Mutating a minibinder against an AIG2-like family protein

The target is an AIG2-like family protein from Eubacteriales.

Target sequence: MLIEKVFVYGSLRSGMFNYDKLLQGKVKEFKTGTIKGELFHIENKGYPAVIDGNENIVGELMDLNNFNSTLKNLDELENYKPNDNNSEYLREIVEVSLEDGSTEKAYFYKYNNKSINNKDDILTKVNTGDWLKR

Starting binder: MVTIDPKEPLDFLTPERLRRIREILRRREEEHPDLPEGENEAVLNDKDGELYYFYLKDGKLYVEREDDDGERVEVLRATFD

Folding the sequences together gives this model.
Amino acid sequence: MLIEKVFVYGSLRSGMFNYDKLLQGKVKEFKTGTIKGELFHIENKGYPAVIDGNENIVGELMDLNNFNSTLKNLDELENYKPNDNNSEYLREIVEVSLEDGSTEKAYFYKYNNKSINNKDDILTKVNTGDWLKR
Amino acid sequence: MVTIDPKEPLDFLTPERLRRIREILRRREEEHPDLPEGENEAVLNDKDGELYYFYLKDGKLYVEREDDDGERVEVLRATFD
């Protein structure tokens, strides 16, 4: 199945700085939803990280205009390179749970604990699972 | 003084690093006073990409990692005085 949606949980959420910079005018619609994981603040960097886990992480499922070009711009923001396992974030597919009880698959950017650029990071839990309520 | 009780070789968890993580967690207890003890966690990503989980309980710092089955296992405990 073709996936043309992105789940965002940090600075790309609506009303945040990077949404205005990169996504304004590029989103057909979005819905609030959740994914399973654990949400952290990266103490030495000041931005969020998601790792594998069983907690609900609040974010927005975005249906994108010009999907391929928009995704490329998001990859550049996240410093993700498709053939580089050393990227600070890796683009992965996740199942998003929506308020109506349905689920959809989307891309999202997961913290890459294997990256040399993430060595010695100290992460502190965002217990709400919601970056806007940290 | 930090008293360290490791259950594995964890040389990268120096007394200095343990004190820093404890101070981060103590600050967060002050910022989030309603959180149950043990739900205020920090995670260290070590040089090999292994994640170590830290929390305070009864004044002690507990350190865990995940085993091959995904279960948390205590690997170190530290007491500060």
């Amino acid at each position: 199945m073709l996936i043309e949606k992105v789940f965002v949980y940090g600075s790309l959420r609506s009303g945040m700085f990077n949404y205005d910079k990169l996504l304004q005018g590029k989103v057909k619609e979005f819905k609030t939803g959740t994914i399973k994981g654990e949400l952290f603040h990266i103490e030495n960097k000041g931005y969020p990280a998601v790792i594998d886990g069983n907690e609900n992480i609040v974010g927005e499922l975005m249906d994108l205009n010009n999907f391929n070009s928009t995704l490329k711009n998001l990859d550049e923001l996240e410093n993700y390179k498709p053939n580089d396992n050393n990227s600070e974030y890796l683009r992965e597919i996740v199942e998003v749970s929506l308020e109506d009880g349905s689920t959809e698959k989307a891309y999202f950017y997961k913290y890459n604990n294997k990256s040399i650029n993430n060595k010695d990071d100290i992460l502190t839990k965002v217990n709400t699972g919601d970056w806007l309520k940290r | 003084m930090v008293t360290i009780d490791p259950k594995e070789p964890l040389d990268f968890l120096t007394p200095e690093r343990l004190r820093r993580i404890r101070e981060i967690l103590r600050r967060r207890e002050e910022e989030h006073p309603d959180l149950p003890e043990g739900e205020n966690e920090a995670v260290l990503n070590d040089k090999d990409g292994e994640l170590y989980y830290f929390y305070l309980k009864d004044g002690k710092l507990y350190v865990e990692r995940e085993d091959d089955d995904g279960e948390r296992v205590e690997v170190l405990r530290a007491t500060f005085d």

All structures and outcomes here are computed predictions of the binding interface, with nothing measured.

The first mutant changes the binder's Ile21 to Leu, Arg28 to Pro, Leu35 to Gln and Leu44 to Arg. On the target, Ile21 grazes Ile122, Arg28 contacts Thr124, Lys125 and Asn127, Leu35 rests on Asn127, and Leu44 lies against Asp120. It scores far below the start, with no reliable docking predicted. Proline may disrupt the first helix, though any of these mutations could contribute.

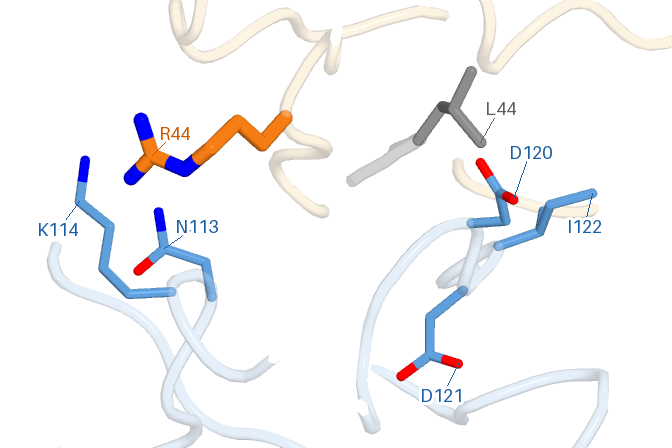
Leu44 to Arg, overlaid on the earlier pose near target Asn113, Lys114, Asp120, Asp121 and Ile122, with the old side chain gray, the new one orange and target residues blue. Here and below, any dashes link polar atoms that lie close in one sampled model; the description keeps to bonds found in a majority of the models.

Arg17 to His alters a residue in the binder's first helix that forms a salt bridge with target Asp120. The modelled interaction gets weaker. His17 keeps no steady contact, probably because it is shorter and mostly uncharged.

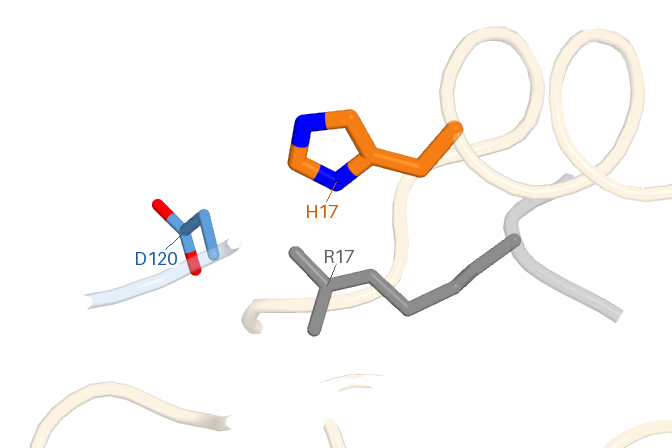
Arg17 to His beside target Asp120.

Next come Glu30 to Arg, Glu37 to Lys, Ala42 to Ile and Leu51 to Ser. Neither glutamate holds a steady contact, while Ala42 brushes target Leu123 and Thr124 and Leu51 leans on target Asn113. The mutant falls far below the running best and cannot be placed confidently on the target. Crowding at 42 or lost packing at 51 could be responsible, as could the charge reversals.

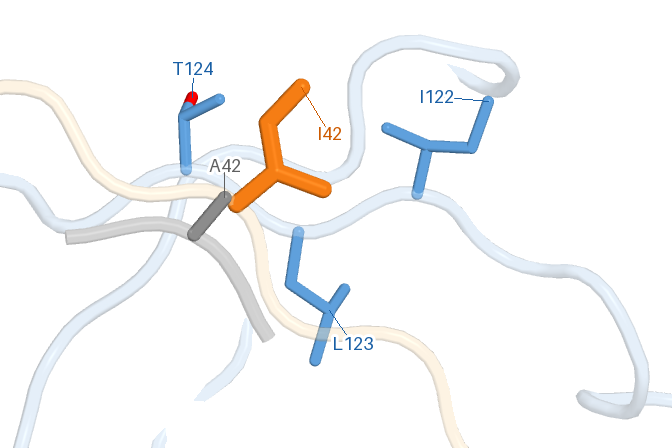
Ala42 to Ile with target Ile122, Leu123 and Thr124.

Asn45 to Ala changes a well-connected residue in the binder's second strand. Asn45 touches target Asn113 and hydrogen bonds to Tyr111 and the backbones of Asn113, Asn118, Asp120 and Asp121. This mutant scores above the start and becomes the running best. Ala45 keeps only the packing on Asn113, and binder Leu44 switches from target Asp120 to Ile122. Burying a polar group means stripping away water, so those hydrogen bonds may have earned little, and leucine plausibly prefers its new nonpolar partner.

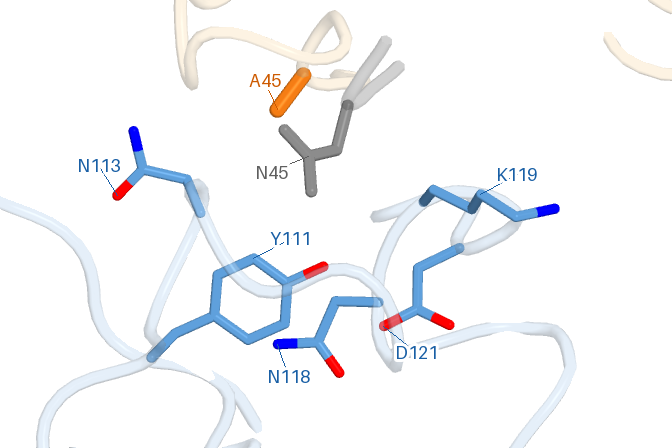
Asn45 to Ala among target Tyr111, Asn113, Asn118, Lys119 and Asp121.

Met1 to Gly affects the binder's N-terminus, which has no lasting contact with the target. The score is about level, so Met1 stays. Glycine makes no contact either, as expected away from the interface.

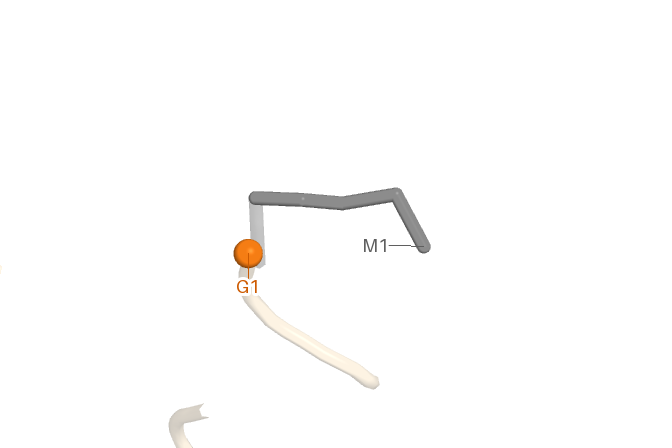
Met1 to Gly, with no target residue close enough to draw.

Val43 to Glu replaces a binder strand residue that sits against target Phe40 and pairs its backbone with Leu123. The result is a weaker modelled interaction. Glu43 keeps both contacts and some others appear elsewhere, but the backbone hydrogen bonds from binder Glu39 to target Asn127 and binder Glu41 to target Lys125 disappear. A carboxylate likely fits poorly on this hydrophobic patch and loosens the neighbouring strand pairing.

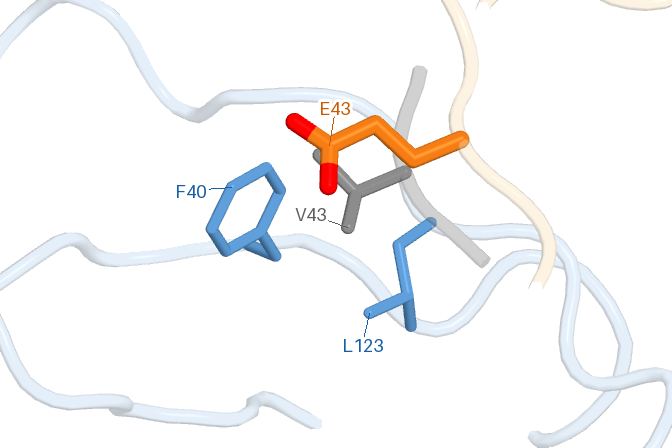
Val43 to Glu against target Phe40 and Leu123.

Arg28 to Leu, Glu30 to Ala and Leu44 to Val arrive together. Arg28 lies on target Thr124 and hydrogen bonds to the Lys125 backbone, Glu30 has no steady partner, and Leu44 covers target Ile122. The modelled interaction gets stronger, and all three carry forward. Leu28 and Val44 keep the packing and binder Ile21 now meets Ile122, although the hydrogen bonds from positions 28 and 39 are lost. Compact nonpolar side chains may fit this surface more snugly, but no mutation can be credited individually.

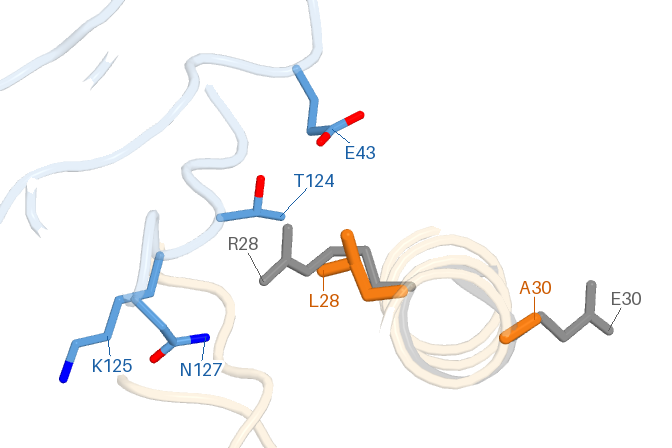
Arg28 to Leu and Glu30 to Ala, with target Glu43, Thr124, Lys125 and Asn127.

The next mutant combines Arg20 to Glu, Leu28 to Met, Glu39 to Gln and Leu51 to Met. The old residues contact target Ile122, Thr124, Asn127 (only lightly) and Asn113, respectively. It scores about the same as the running best and is not kept. Those contacts persist, and Met51 also reaches target Ile51. Binder Arg17 trades a hydrogen bond to the target's Lys119 backbone for packing on Ile122, while Ile21 and Ala45 lose their packing, so gains and losses may cancel.

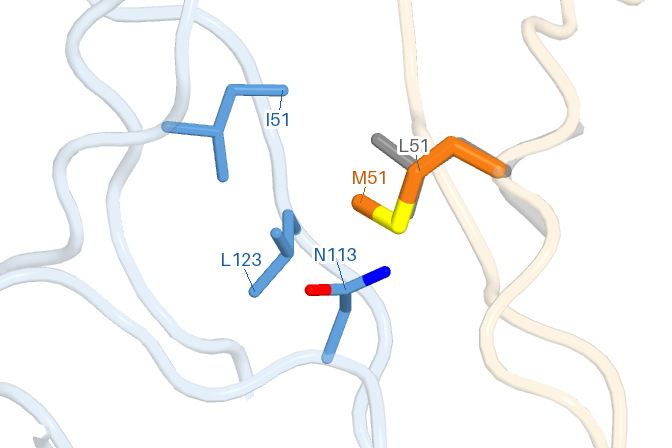
Leu51 to Met near target Ile51, Asn113 and Leu123.

Asp81 to Asn removes a side-chain charge at the binder's C-terminus, where there is no steady target contact. The modelled interaction is essentially unchanged, and the running best stands. Asn81 finds no partner either, which probably explains the indifference.

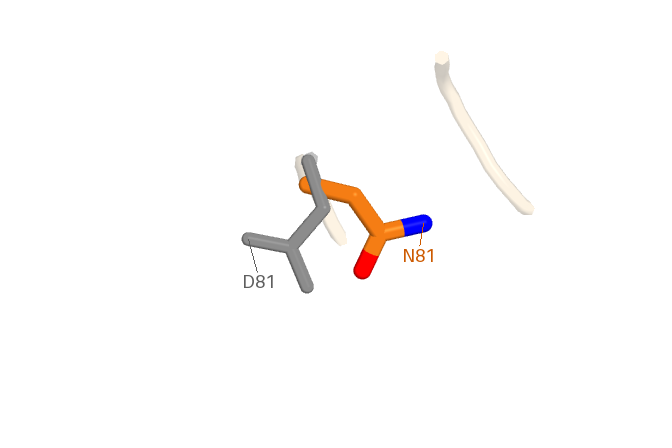
Asp81 to Asn, with no target residue within drawing range.

Ala42 to Leu enlarges a residue in the binder's second strand that just skims target Ile122, Leu123 and Thr124. The score drops far below the running best, and no dependable complex is predicted. Since the mutant with isoleucine here also lost its pose, the likely explanation is a lack of room. Light contact need not mean there is a cavity to fill.

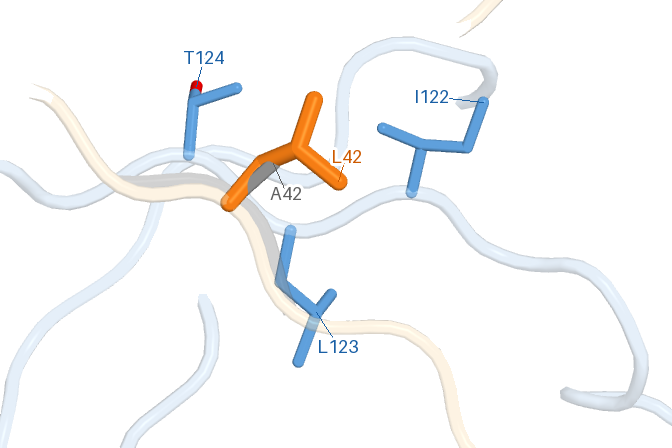
Ala42 to Leu facing target Ile122, Leu123 and Thr124.

Pro6 to Ala, Lys47 to Pro and Asp81 to Asn all involve binder residues without steady target contacts in the running best. Together they score far below it, leaving the binder's placement uncertain. The contacts don't explain this. Asn81 was neutral alone, so suspicion falls on the proline changes, particularly at 47, where a rigid residue might distort the loop between the second and third strands.

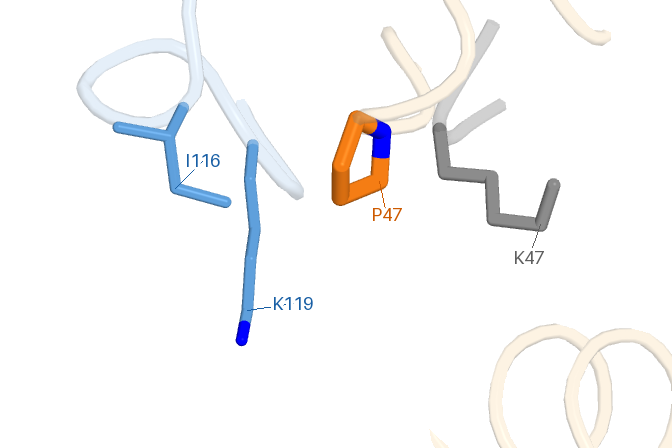
Lys47 to Pro near target Ile116 and Lys119.

In the binder's first helix, the next mutations are Arg20 to Lys, Ile21 to Gly and Arg27 to Pro. Arg20 and Ile21 both press on target Ile122, and Arg27 forms a salt bridge with target Glu43. The modelled interaction becomes much weaker. Lys20 still reaches Ile122, but Gly21 and Pro27 touch nothing consistently, and binder Arg17, Ile24 and Ala45 lose contacts too. Glycine and proline both tend to destabilize helices, which could account for losses beyond the mutated sites.

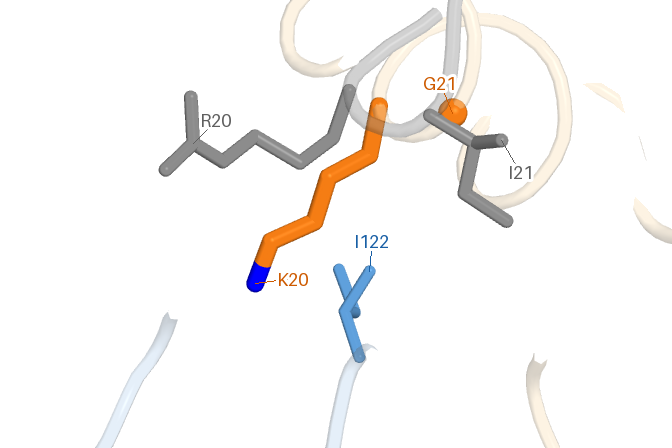
Arg20 to Lys and Ile21 to Gly beside target Ile122.

Another mutant has Asn40 to Ile, Glu41 to Gln and Asp69 to Asn. Asn40 grazes target Asn127, Glu41 pairs its backbone with target Lys125, and Asp69 has no regular contact. There is no appreciable change in score, and the set is left behind. Ile40 loses the faint contact, Asn69 gains none, and Gln41 preserves the pairing, plausibly because main-chain bonds tolerate such a similar side chain.

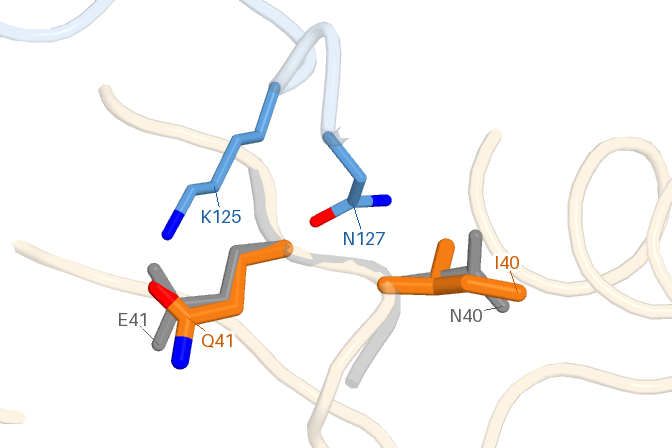
Glu41 to Gln and Asn40 to Ile, with target Lys125 and Asn127.

Val44 to Tyr, Gly49 to Trp and Tyr53 to Glu fall in the binder's second and third strands. Val44 sits on target Ile122, the Gly49 backbone hydrogen bonds to Asn113, and Tyr53 lightly touches target Glu38 and Ile51. This combination scores far below the running best and yields no trustworthy pose. The large rings may not fit, and Glu53 could repel Glu38, but these possibilities cannot be separated.

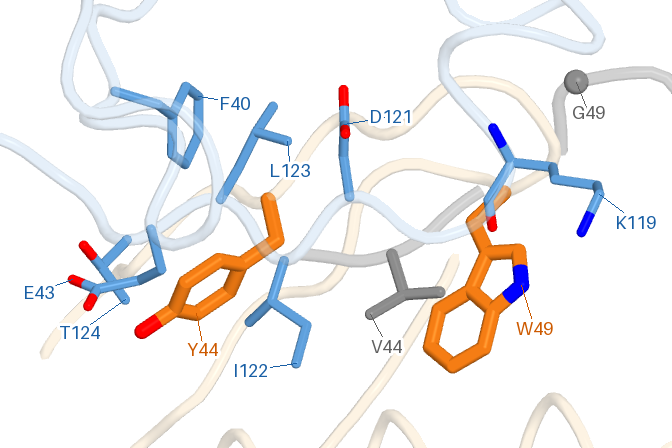
Gly49 to Trp and Val44 to Tyr, overlaid on the earlier pose with target Phe40, Glu43, Lys119, Asp121, Ile122, Leu123 and Thr124.

Next are Glu41 to Gln, Asp48 to Glu, Tyr53 to Arg and Asp81 to Asn. Glu41 pairs with the target's Lys125 backbone, Asp48 brushes target Lys114, Tyr53 grazes target Glu38 and Ile51, and Asp81 has no partner. The mutant scores above the running best and replaces it, with all four mutations kept. Arg53 forms a salt bridge with Glu38, despite lying near the positive Lys125, and binder Glu39 regains its backbone bond to Asn127. The other three positions keep their contacts as before. The salt bridge is the likeliest cause, since Gln41 and Asn81 appeared in neutral mutants, but Arg53 is never tested alone.

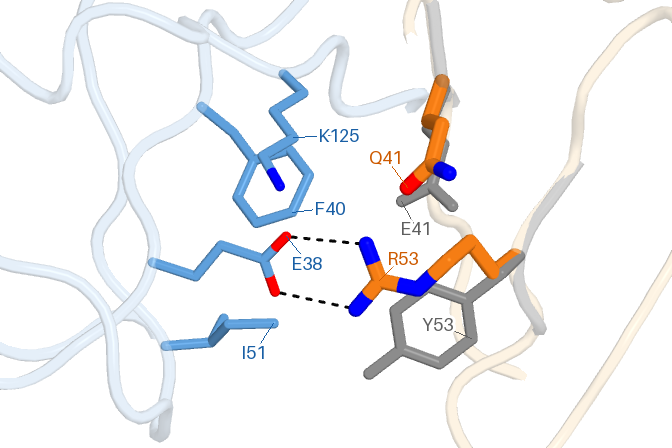
Glu41 to Gln and Tyr53 to Arg among target Glu38, Phe40, Ile51 and Lys125.

Arg17 to Gln, Arg27 to Thr and Leu51 to His change residues that, respectively, hydrogen bond to the target's Lys119 backbone, form a salt bridge with its Glu43 and rest on its Asn113. The modelled interaction weakens. His51 packs against target Ile51 and Asn113 and hydrogen bonds to the latter, but Gln17 and Thr27 lose hold of the target and binder Ala45 leaves Asn113. Losing the arginines probably outweighs any gain, consistent with the earlier histidine at 17.

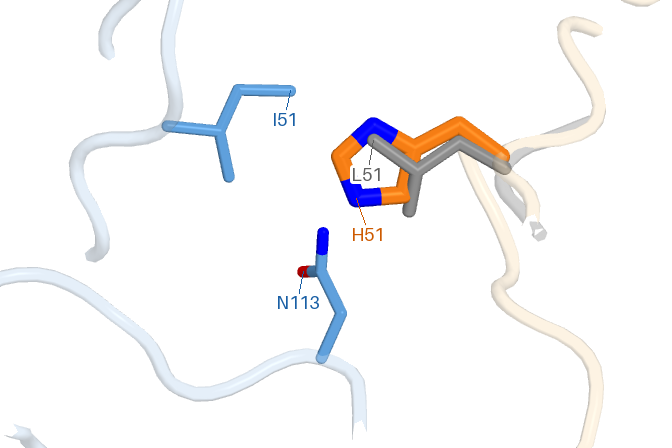
Leu51 to His next to target Ile51 and Asn113.

The overall best design carries Arg28 to Leu, Glu30 to Ala, Glu41 to Gln, Leu44 to Val, Asn45 to Ala, Asp48 to Glu, Tyr53 to Arg and Asp81 to Asn. It scores far above the start, with a confidently predicted interface.

Final binder: MVTIDPKEPLDFLTPERLRRIREILRRLEAEHPDLPEGENQAVVADKEGELYRFYLKDGKLYVEREDDDGERVEVLRATFN

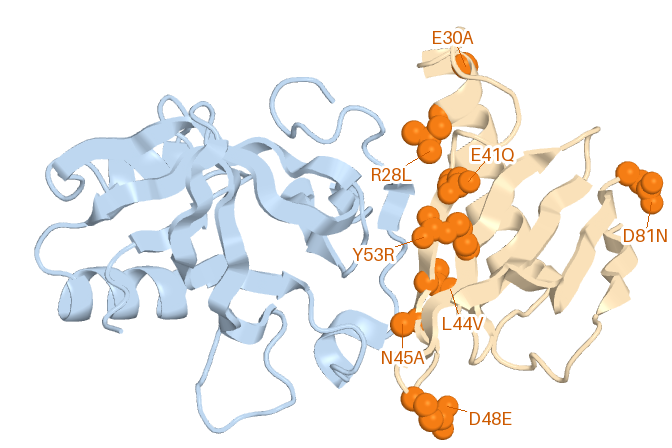
The final complex, with the target pale blue, the binder pale orange and side chains that differ from the start as orange spheres.

The predictions favor a binder whose second strand pairs with the target's Leu123 and Lys125 through positions 43 and 41. That strand does best with small or compact nonpolar residues: alanine at 42, valine at 43 against target Phe40, valine at 44 against Ile122, and alanine at 45 against Asn113. Binder Gly49 and Leu51 also meet Asn113, while Leu35 and the Glu39 backbone hold Asn127. The first helix adds nonpolar packing, with Ile21 and Ile24 joining Arg20 on target Ile122, and Leu28 on Thr124.

Around that core, the models favor arginine at binder position 17 by the target's Lys119 and Asp120, at 27 opposite its Glu43, and probably at 53 opposite its Glu38. They argue against bulk at 42, a negative charge at 43 and a shorter side chain at 17. On the less certain evidence of combined mutations, they also disfavor proline or glycine in the helix, proline at 47, and large rings at 44 and 49. The mutations tried at the two termini make little predicted difference on their own.